# Nanobody substitutions against acyl carrier protein phosphodiesterase

Target, acyl carrier protein phosphodiesterase from Bacteroidota (possibly a single domain): MQPYLRVWLFFVAIAIYKTYLCFFTEKRTRMNFLAHAYLSFGDPDVLMGNMIADLVKGKQIELYPEAVQRGIHIHRQIDAFTDNHPVTHETAEVFRTSAGKYAGAFLDVAYDHFLALDELNIPKGGWHAFSERSYNQIEQYGDIFPEKFLSMFMYMRSEDWFYNYRYGWMIERSFERLKNRASYLDDDAPVFEEFEQHYKTIESGYNVFFPELKAHIREISQTR

Starting nanobody, numbered sequentially rather than by an antibody scheme: QVQLVESGGGLVQAGGSLRLSCAASGSVLSNSIAGWYRQAPGKQRELVAAIRRAGLTSYADSVKGRFTISRDNAKNTVYLQMNSLKPGDTAVYYCNLISLSRGGGGNYWGQGTQVTVSS

Folding the sequences together gives this model.
Amino acid sequence: MQPYLRVWLFFVAIAIYKTYLCFFTEKRTRMNFLAHAYLSFGDPDVLMGNMIADLVKGKQIELYPEAVQRGIHIHRQIDAFTDNHPVTHETAEVFRTSAGKYAGAFLDVAYDHFLALDELNIPKGGWHAFSERSYNQIEQYGDIFPEKFLSMFMYMRSEDWFYNYRYGWMIERSFERLKNRASYLDDDAPVFEEFEQHYKTIESGYNVFFPELKAHIREISQTR
Amino acid sequence: QVQLVESGGGLVQAGGSLRLSCAASGSVLSNSIAGWYRQAPGKQRELVAAIRRAGLTSYADSVKGRFTISRDNAKNTVYLQMNSLKPGDTAVYYCNLISLSRGGGGNYWGQGTQVTVSS
């Protein structure tokens, strides 16, 4: 093998590795917190794992209690089920033109909007009580927050994300934060306008998708 | 009831420094996450800095390298050292504590202190 061919193959491998690392990092930083909190089914350790899973890489998971590790695994199962669901693929097309490869991330925020309004899934005591109980449970783990979660939780608590996802202004704000984090997305991409324009289509997708997700995750949670 | 009192705000020239203090009533700080927020007129409130009990800090990108959050648990006080101030730092600054106590957790806010940076 000629020396420059070996060097060329080495650079190709580095480029492939960098591309993989880029996709892996962006896919693992999602912002769909209400559904993950709801699907923790009242277990504080599972809730904590669900909240931080995108920030825990490789063997870092071993730094957490086993019950929190289960929440990290449940988070990944929620994401896998969502990403592979036919309704999600179809519904995410609403955002494909404006958001490209980030379409799924915006759909996840949109799904939290509909969950917050979902009269068939009202948690015990109502959404206000659920939100406060959830924040109180999460903050008990304050000593082990990863740095990015510390700032994220401060916003979550101060802006009451879990309750306020019912409001369009919170969804618009969440979309702007996602656009600011998206390396390949223009600041003026019309994602909120597409959400508003296709509101009923997204709602219909949620109404098919969420009951199936909930049933799946409840069964997984019970096998333990 | 926990009360938070901010102080140390005021008018300062661009490039100057201010140190904000947030004194908490009671001994709540040692068991709390603390943060500083700011809100300029017509803007959304933004997190400037946060510090957890074990000392890990987080900063907004716009203030990294210029601002330092710290805590003195013996004085029950949180500080924000603000250096190299810019007119864009003009805002009302709010202290926030989130208590980690199991039976008495809480989310506490101060009344705010004005910081004005003249150009």
């Amino acid at each position: 093998m000629q020396p420059y061919l070996r060097v060329w193959l080495f650079f190709v491998a580095i480029a492939i590795y960098k591309t993989y690392l880029c996709f892996f990092t962006e896919k693992r930083t999602r912002m769909n917190f209400l559904a993950h909190a709801y699907l923790s089914f009242g277990d504080p350790d599972v809730l904590m794992g669900n909240m931080i899973a995108d920030l825990v890489k490789g063997k870092q998971i071993e730094l957490y209690p086993e019950a929190v590790q289960r929440g990290i695994h449940i988070h990944r199962q929620i994401d896998a089920f969502t990403d592979n669901h036919p309704v999600t693929h179809e519904t995410a097309e609403v955002f494909r033109t404006s958001a490209g490869k980030y379409a799924g991330a915006f759909l996840d925020v949109a799904y939290d909007h509909f969950l917050a309004l979902d009269e068939l899934n009202i948690p015990k005591g109502g959404w206000h009580a659920f939100s406060e109980r959830s924040y109180n449970q999460i903050e008990q783990y304050g000593d082990i927050f990863p740095e990015k979660f510390l700032s994220m939780f401060m916003y979550m608590r101060s802006e009451d994300w879990f309750y306020n996802y019912r409001y369009g202004w919170m969804i618009e704000r969440s979309f702007e934060r996602l656009k600011n984090r998206a390396s390949y997305l223009d600041d003026d991409a019309p994602v909120f306008e597409e959400f508003e324009q296709h509101y009923k289509t997204i709602e219909s997708g949620y109404n098919v998708f969420f009951p199936e997700l909930k049933a799946h995750i409840r069964e997984i949670s019970q096998t333990r | 009831q926990v009360q938070l009192v901010e102080s140390g705000g005021g008018l300062v020239q661009a490039g100057g420094s201010l140190r904000l203090s947030c004194a908490a009533s009671g001994s709540v700080l040692s068991n709390s996450i603390a943060g500083w927020y700011r809100q300029a007129p017509g803007k959304q409130r933004e997190l400037v800095a946060a510090i957890r009990r074990a000392g890990l800090t987080s900063y907004a990108d716009s203030v990294k390298g210029r601002f330092t959050i710290s805590r003195d648990n013996a004085k029950n006080t949180v500080y924000l050292q603000m250096n190299s101030l810019k007119p864009g730092d003009t805002a009302v600054y709010y202290c926030n504590l989130i208590s980690l106590s199991r039976g008495g957790g809480g989310n506490y806010w101060g009344q705010g202190t004005q910081v004005t940076v003249s150009s």

All structures and binding effects here are model predictions, and experiments might disagree.

## Variant 1

Binder G35 in CDR1 grazes target M154, and L100 in CDR3 rests against target E139 and G142. What do G35D and L100F do together?

Result: The pair is predicted to be strongly deleterious and is discarded. No reliable pose emerges. A buried charge or an oversized ring could be responsible, but neither is tested alone.

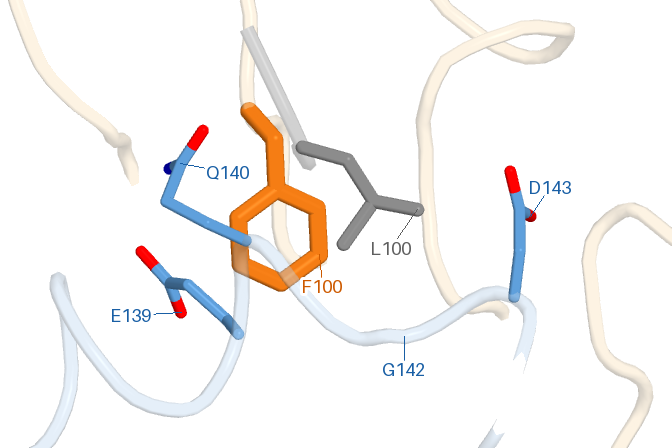
L100F overlaid on the parent pose near target E139, Q140, G142 and D143, with the old side chain gray, the new one orange and target residues blue. Dashes in these pictures mark polar contacts in a single prediction; the text follows the consensus of the predictions, so the two can differ.

## Variant 2

In CDR3, binder N107 lies against target R157. How does N107S fare?

Result: This substitution is predicted to be beneficial and enters the parent sequence. Serine only brushes R157, while binder R53 gains packing against target D143. A smaller side chain may let the nanobody settle more comfortably.

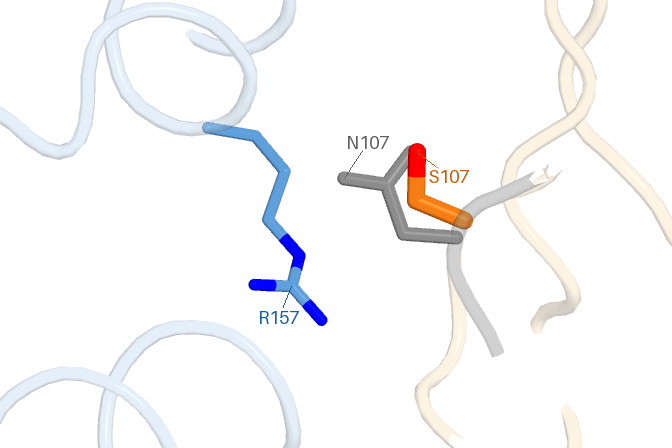
N107S beside target R157.

## Variant 3

Binder A54 in CDR2 has no stable contact, whereas I98 in CDR3 touches target E139, F153, M154 and R157. What follows from A54V with I98N?

Result: The combination is predicted to be beneficial, and both substitutions are kept. V54 reaches target D143, and N98 retains only R157. Binder I33 picks up E139 and F153 while losing L150, and binder R53 gains a hydrogen bond to the E139 backbone. This rearrangement may offset the lost packing, though neither substitution can be credited separately.

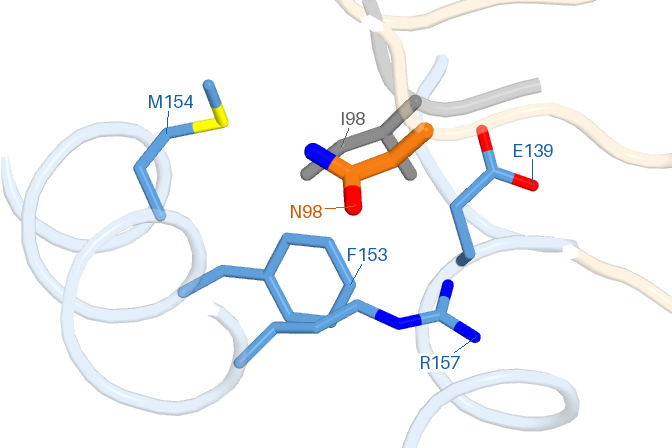
I98N among target E139, F153, M154 and R157.

## Variant 4

Binder S32 in CDR1 skims target E139, as S107 does target R157. What is the effect of S32T plus S107I?

Result: Together they are predicted to be strongly deleterious, so the parent sequence stands. T32 remains peripheral, and I107 presses against target R157 and S158, but binder R53 loses its backbone hydrogen bond and salt bridge to E139. Bulk at 107 may shift the binder, although S32T could also contribute.

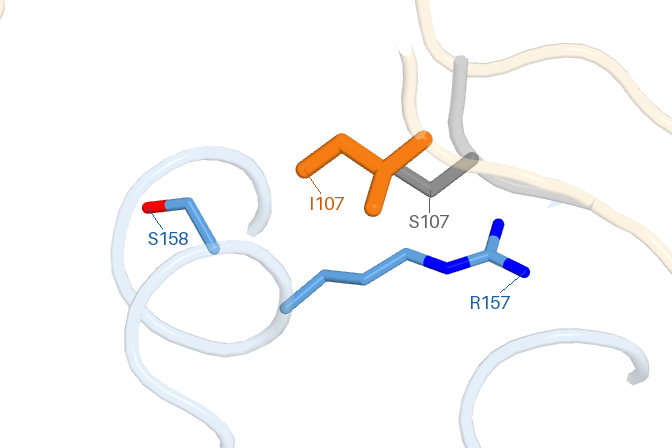
S107I beside target R157 and S158.

## Variant 5

Binder N98 leans on target R157. What happens with N98A?

Result: The substitution is predicted to be strongly deleterious and is dropped. The model finds no dependable pose. Since isoleucine and asparagine both support one, alanine may simply be too small to fill this space.

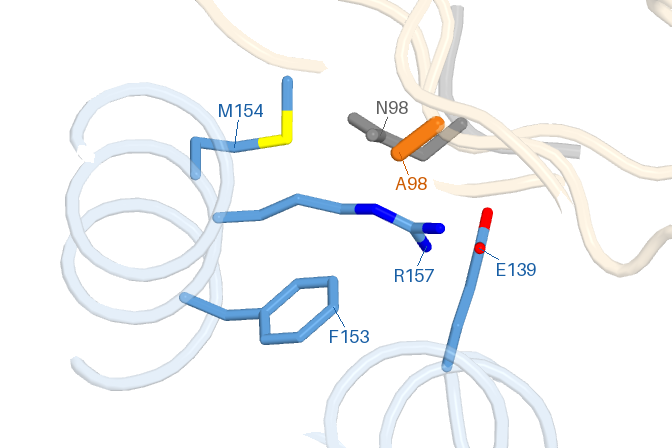
N98A near target E139, F153, M154 and R157.

## Variant 6

Binder R53 in CDR2 forms salt bridges with target E139 and D143 and hydrogen bonds to the backbone of E139 and Q140. How does R53Y compare?

Result: Tyrosine is predicted to be strongly deleterious, and arginine stays. The variant has no trustworthy pose. A neutral ring probably cannot replace a flexible, positive side chain between acidic residues.

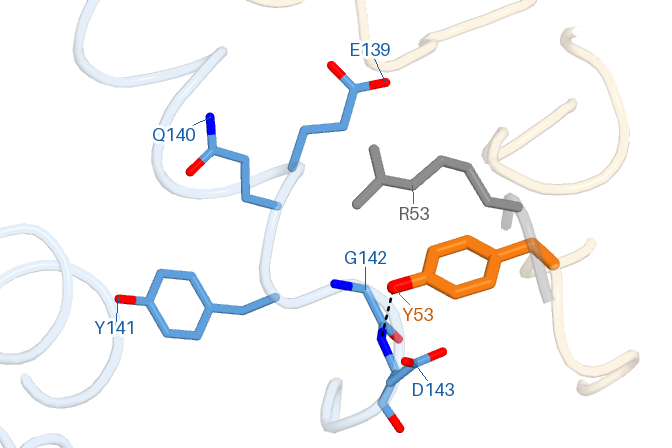
R53Y beside target E139 through D143.

## Variant 7

Binder N31 in CDR1 lightly touches target E139, and L56 in CDR2 sits against target E147. What do N31S and L56I do?

Result: This pair is predicted to be deleterious and is not retained. Both new residues keep their predecessors' contacts, which leaves the decline unexplained.

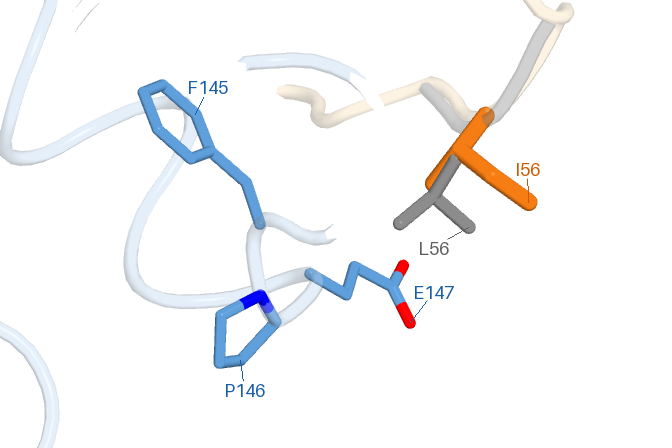
L56I near target F145, P146 and E147.

## Variant 8

Binder R53 still spans target E139 and D143. What does R53G bring?

Result: Glycine is predicted to be deleterious, leaving the parent sequence unchanged. It makes no lasting contact, and neighbouring R52 loses its hydrogen bonds to the target backbone at D143 and F145. Binder I33 gains contacts, including target L150 and M154, but these apparently cannot replace the charge pairing.

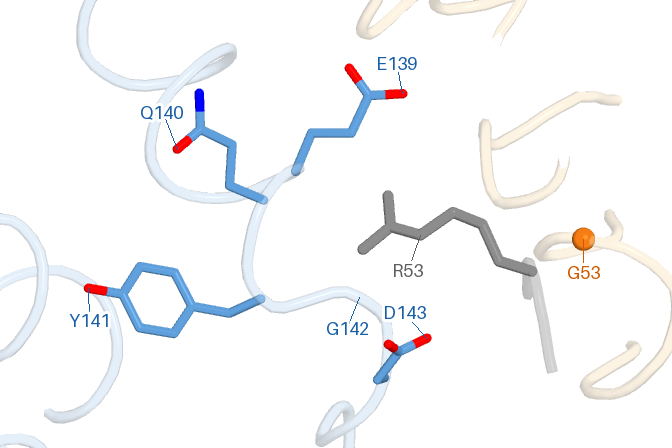
R53G beside target E139 through D143.

## Variant 9

In CDR1, binder I33 nestles against target E139, F145 and F153. How does its isomer fare in I33L?

Result: Leucine is predicted to be deleterious and is set aside. It keeps E139 and F153 but loses F145. With size and hydrophobicity matched, isoleucine's branching nearer the backbone likely fits this aromatic patch better.

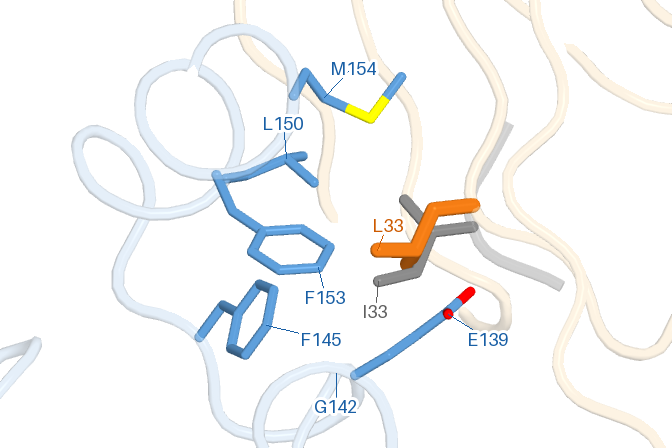
I33L among target E139, G142, F145, L150, F153 and M154.

## Variant 10

Binder R52 in CDR2 hydrogen bonds to the target backbone at D143 and F145 and lies against D143 and L150. What is the effect of R52N?

Result: This change is predicted to be strongly beneficial and joins the parent sequence. N52 bonds to the backbone of target G142 instead, and binder L56 gains target L150. The gain comes despite losing the salt bridge from binder R53 to target E139 and the hydrogen bond from binder Q44 to target R173. A compact polar residue may let CDR2 fit the target loop better.

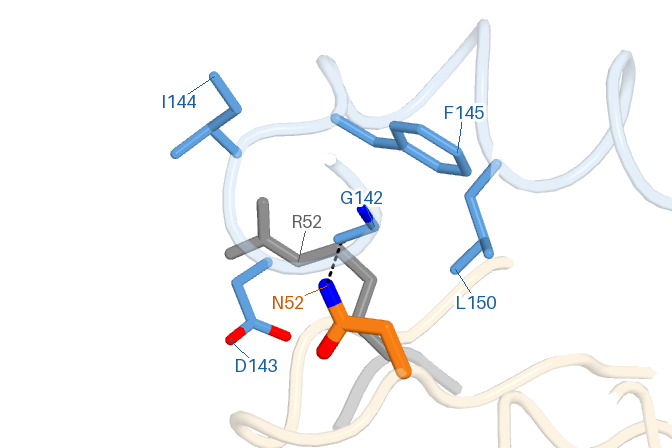
R52N near target G142, D143, I144, F145 and L150.

## Variant 11

Binder R53 now forms a salt bridge with target D143 and a hydrogen bond to the E139 backbone. What follows from R53T?

Result: Threonine is predicted to be strongly deleterious and is rejected. It has no persistent contact, though binder N52 gains target L150. Like tyrosine and glycine, it lacks the positive charge this site seems to need. The contacts do not explain why glycine's penalty is milder.

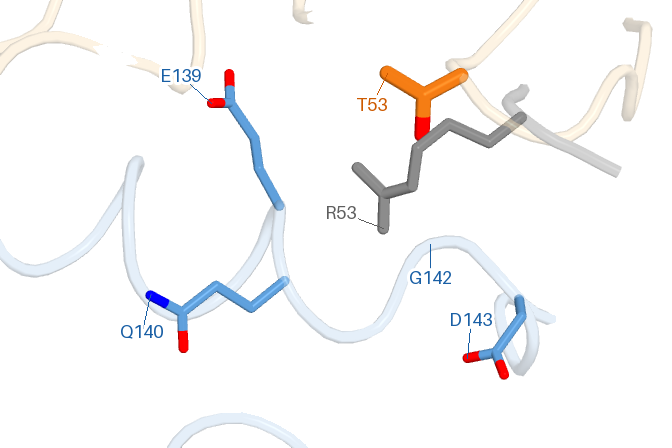
R53T near target E139, Q140, G142 and D143.

## Variant 12

Binder N52 bonds to the backbone of target G142, and the backbone of S99 in CDR3 bonds to target E139. What do N52T and S99T do together?

Result: The pair is predicted to be neutral and is not adopted. Both hydrogen bonds disappear, with T52 resting on target L150 and T99 just grazing E139. Binder Q44 regains target R173, while binder I33 loses F153 and L56 loses L150. Gains and losses may roughly cancel.

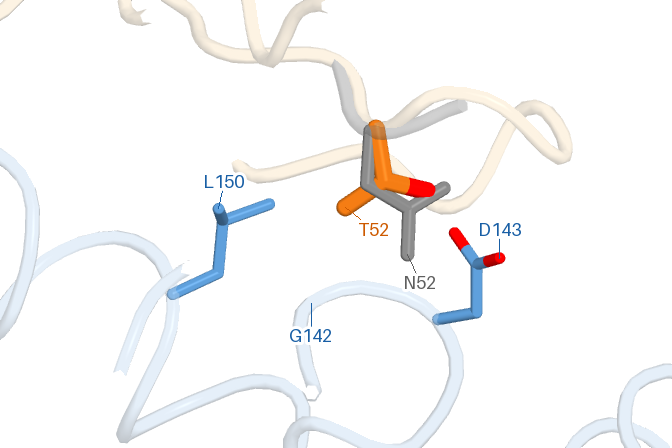
N52T near target G142, D143 and L150, with the parent binder overlaid on the variant's pose.

## Variant 13

Binder S99 retains its backbone hydrogen bond to target E139. How does S99N fare?

Result: Asparagine is predicted to be deleterious, so serine remains. N99 loses that bond and only brushes target N136 and R157. Binder I33 trades target F145 for M154, and framework Y37 trades packing on M154 and S158 for Y155. The threonine variant loses the same bond without a net penalty, so this wider shift may matter more.

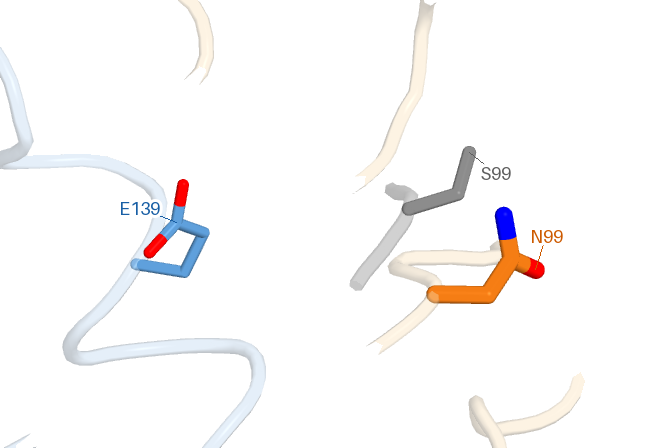
S99N beside target E139.

## Variant 14

Binder G35 makes only glancing contact with target M154. What happens with G35Y?

Result: The substitution is predicted to be strongly deleterious and is not kept. As in the variant containing G35D, no credible pose appears. There is probably little room for a side chain against this target helix.

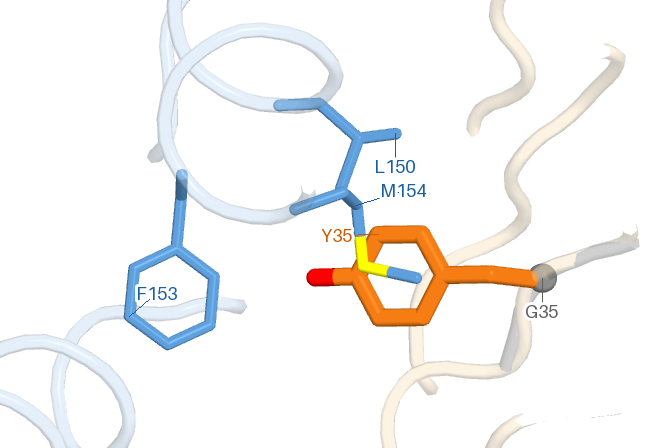
G35Y overlaid on the parent pose near target L150, F153 and M154.

## What the target wants

The best design is variant 10, carrying R52N, A54V, I98N and N107S. It has a confidently modelled interface and is predicted to be far better than the start.

Final sequence: QVQLVESGGGLVQAGGSLRLSCAASGSVLSNSIAGWYRQAPGKQRELVAAINRVGLTSYADSVKGRFTISRDNAKNTVYLQMNSLKPGDTAVYYCNLNSLSRGGGGSYWGQGTQVTVSS

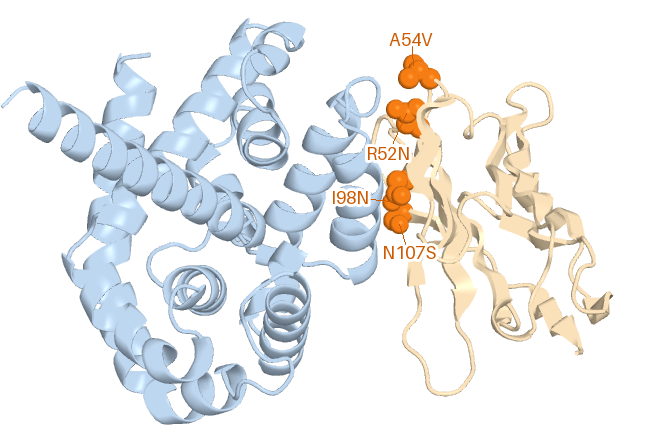
The final complex, with the target pale blue, the binder pale orange and side chains that differ from the start as orange spheres.

At the target's acidic stretch, E139 to D143, the predictions favor arginine at binder position 53 beside a compact polar residue at 52. Asparagine gives the clearest gain there, and threonine is tolerated alongside S99T. Binder V54, S99 and L100 also contact this stretch.

Against target F145, L150, F153 and M154, they favor closely fitting hydrophobic side chains, particularly isoleucine at binder 33, with A50 and L56 covering L150. Framework Y37, L47 and W109 meet the helix from target S151 to S158, though their importance is untested. Near target R157, the preference is for a medium-sized residue such as asparagine at binder 98 and a small serine at 107.

The predictions argue against replacing binder R53 with a neutral residue, enlarging G35, shrinking 98 to alanine, or placing leucine at 33 or asparagine at 99. Bulk at 100 or 107 is also suspect, but is seen only in paired substitutions.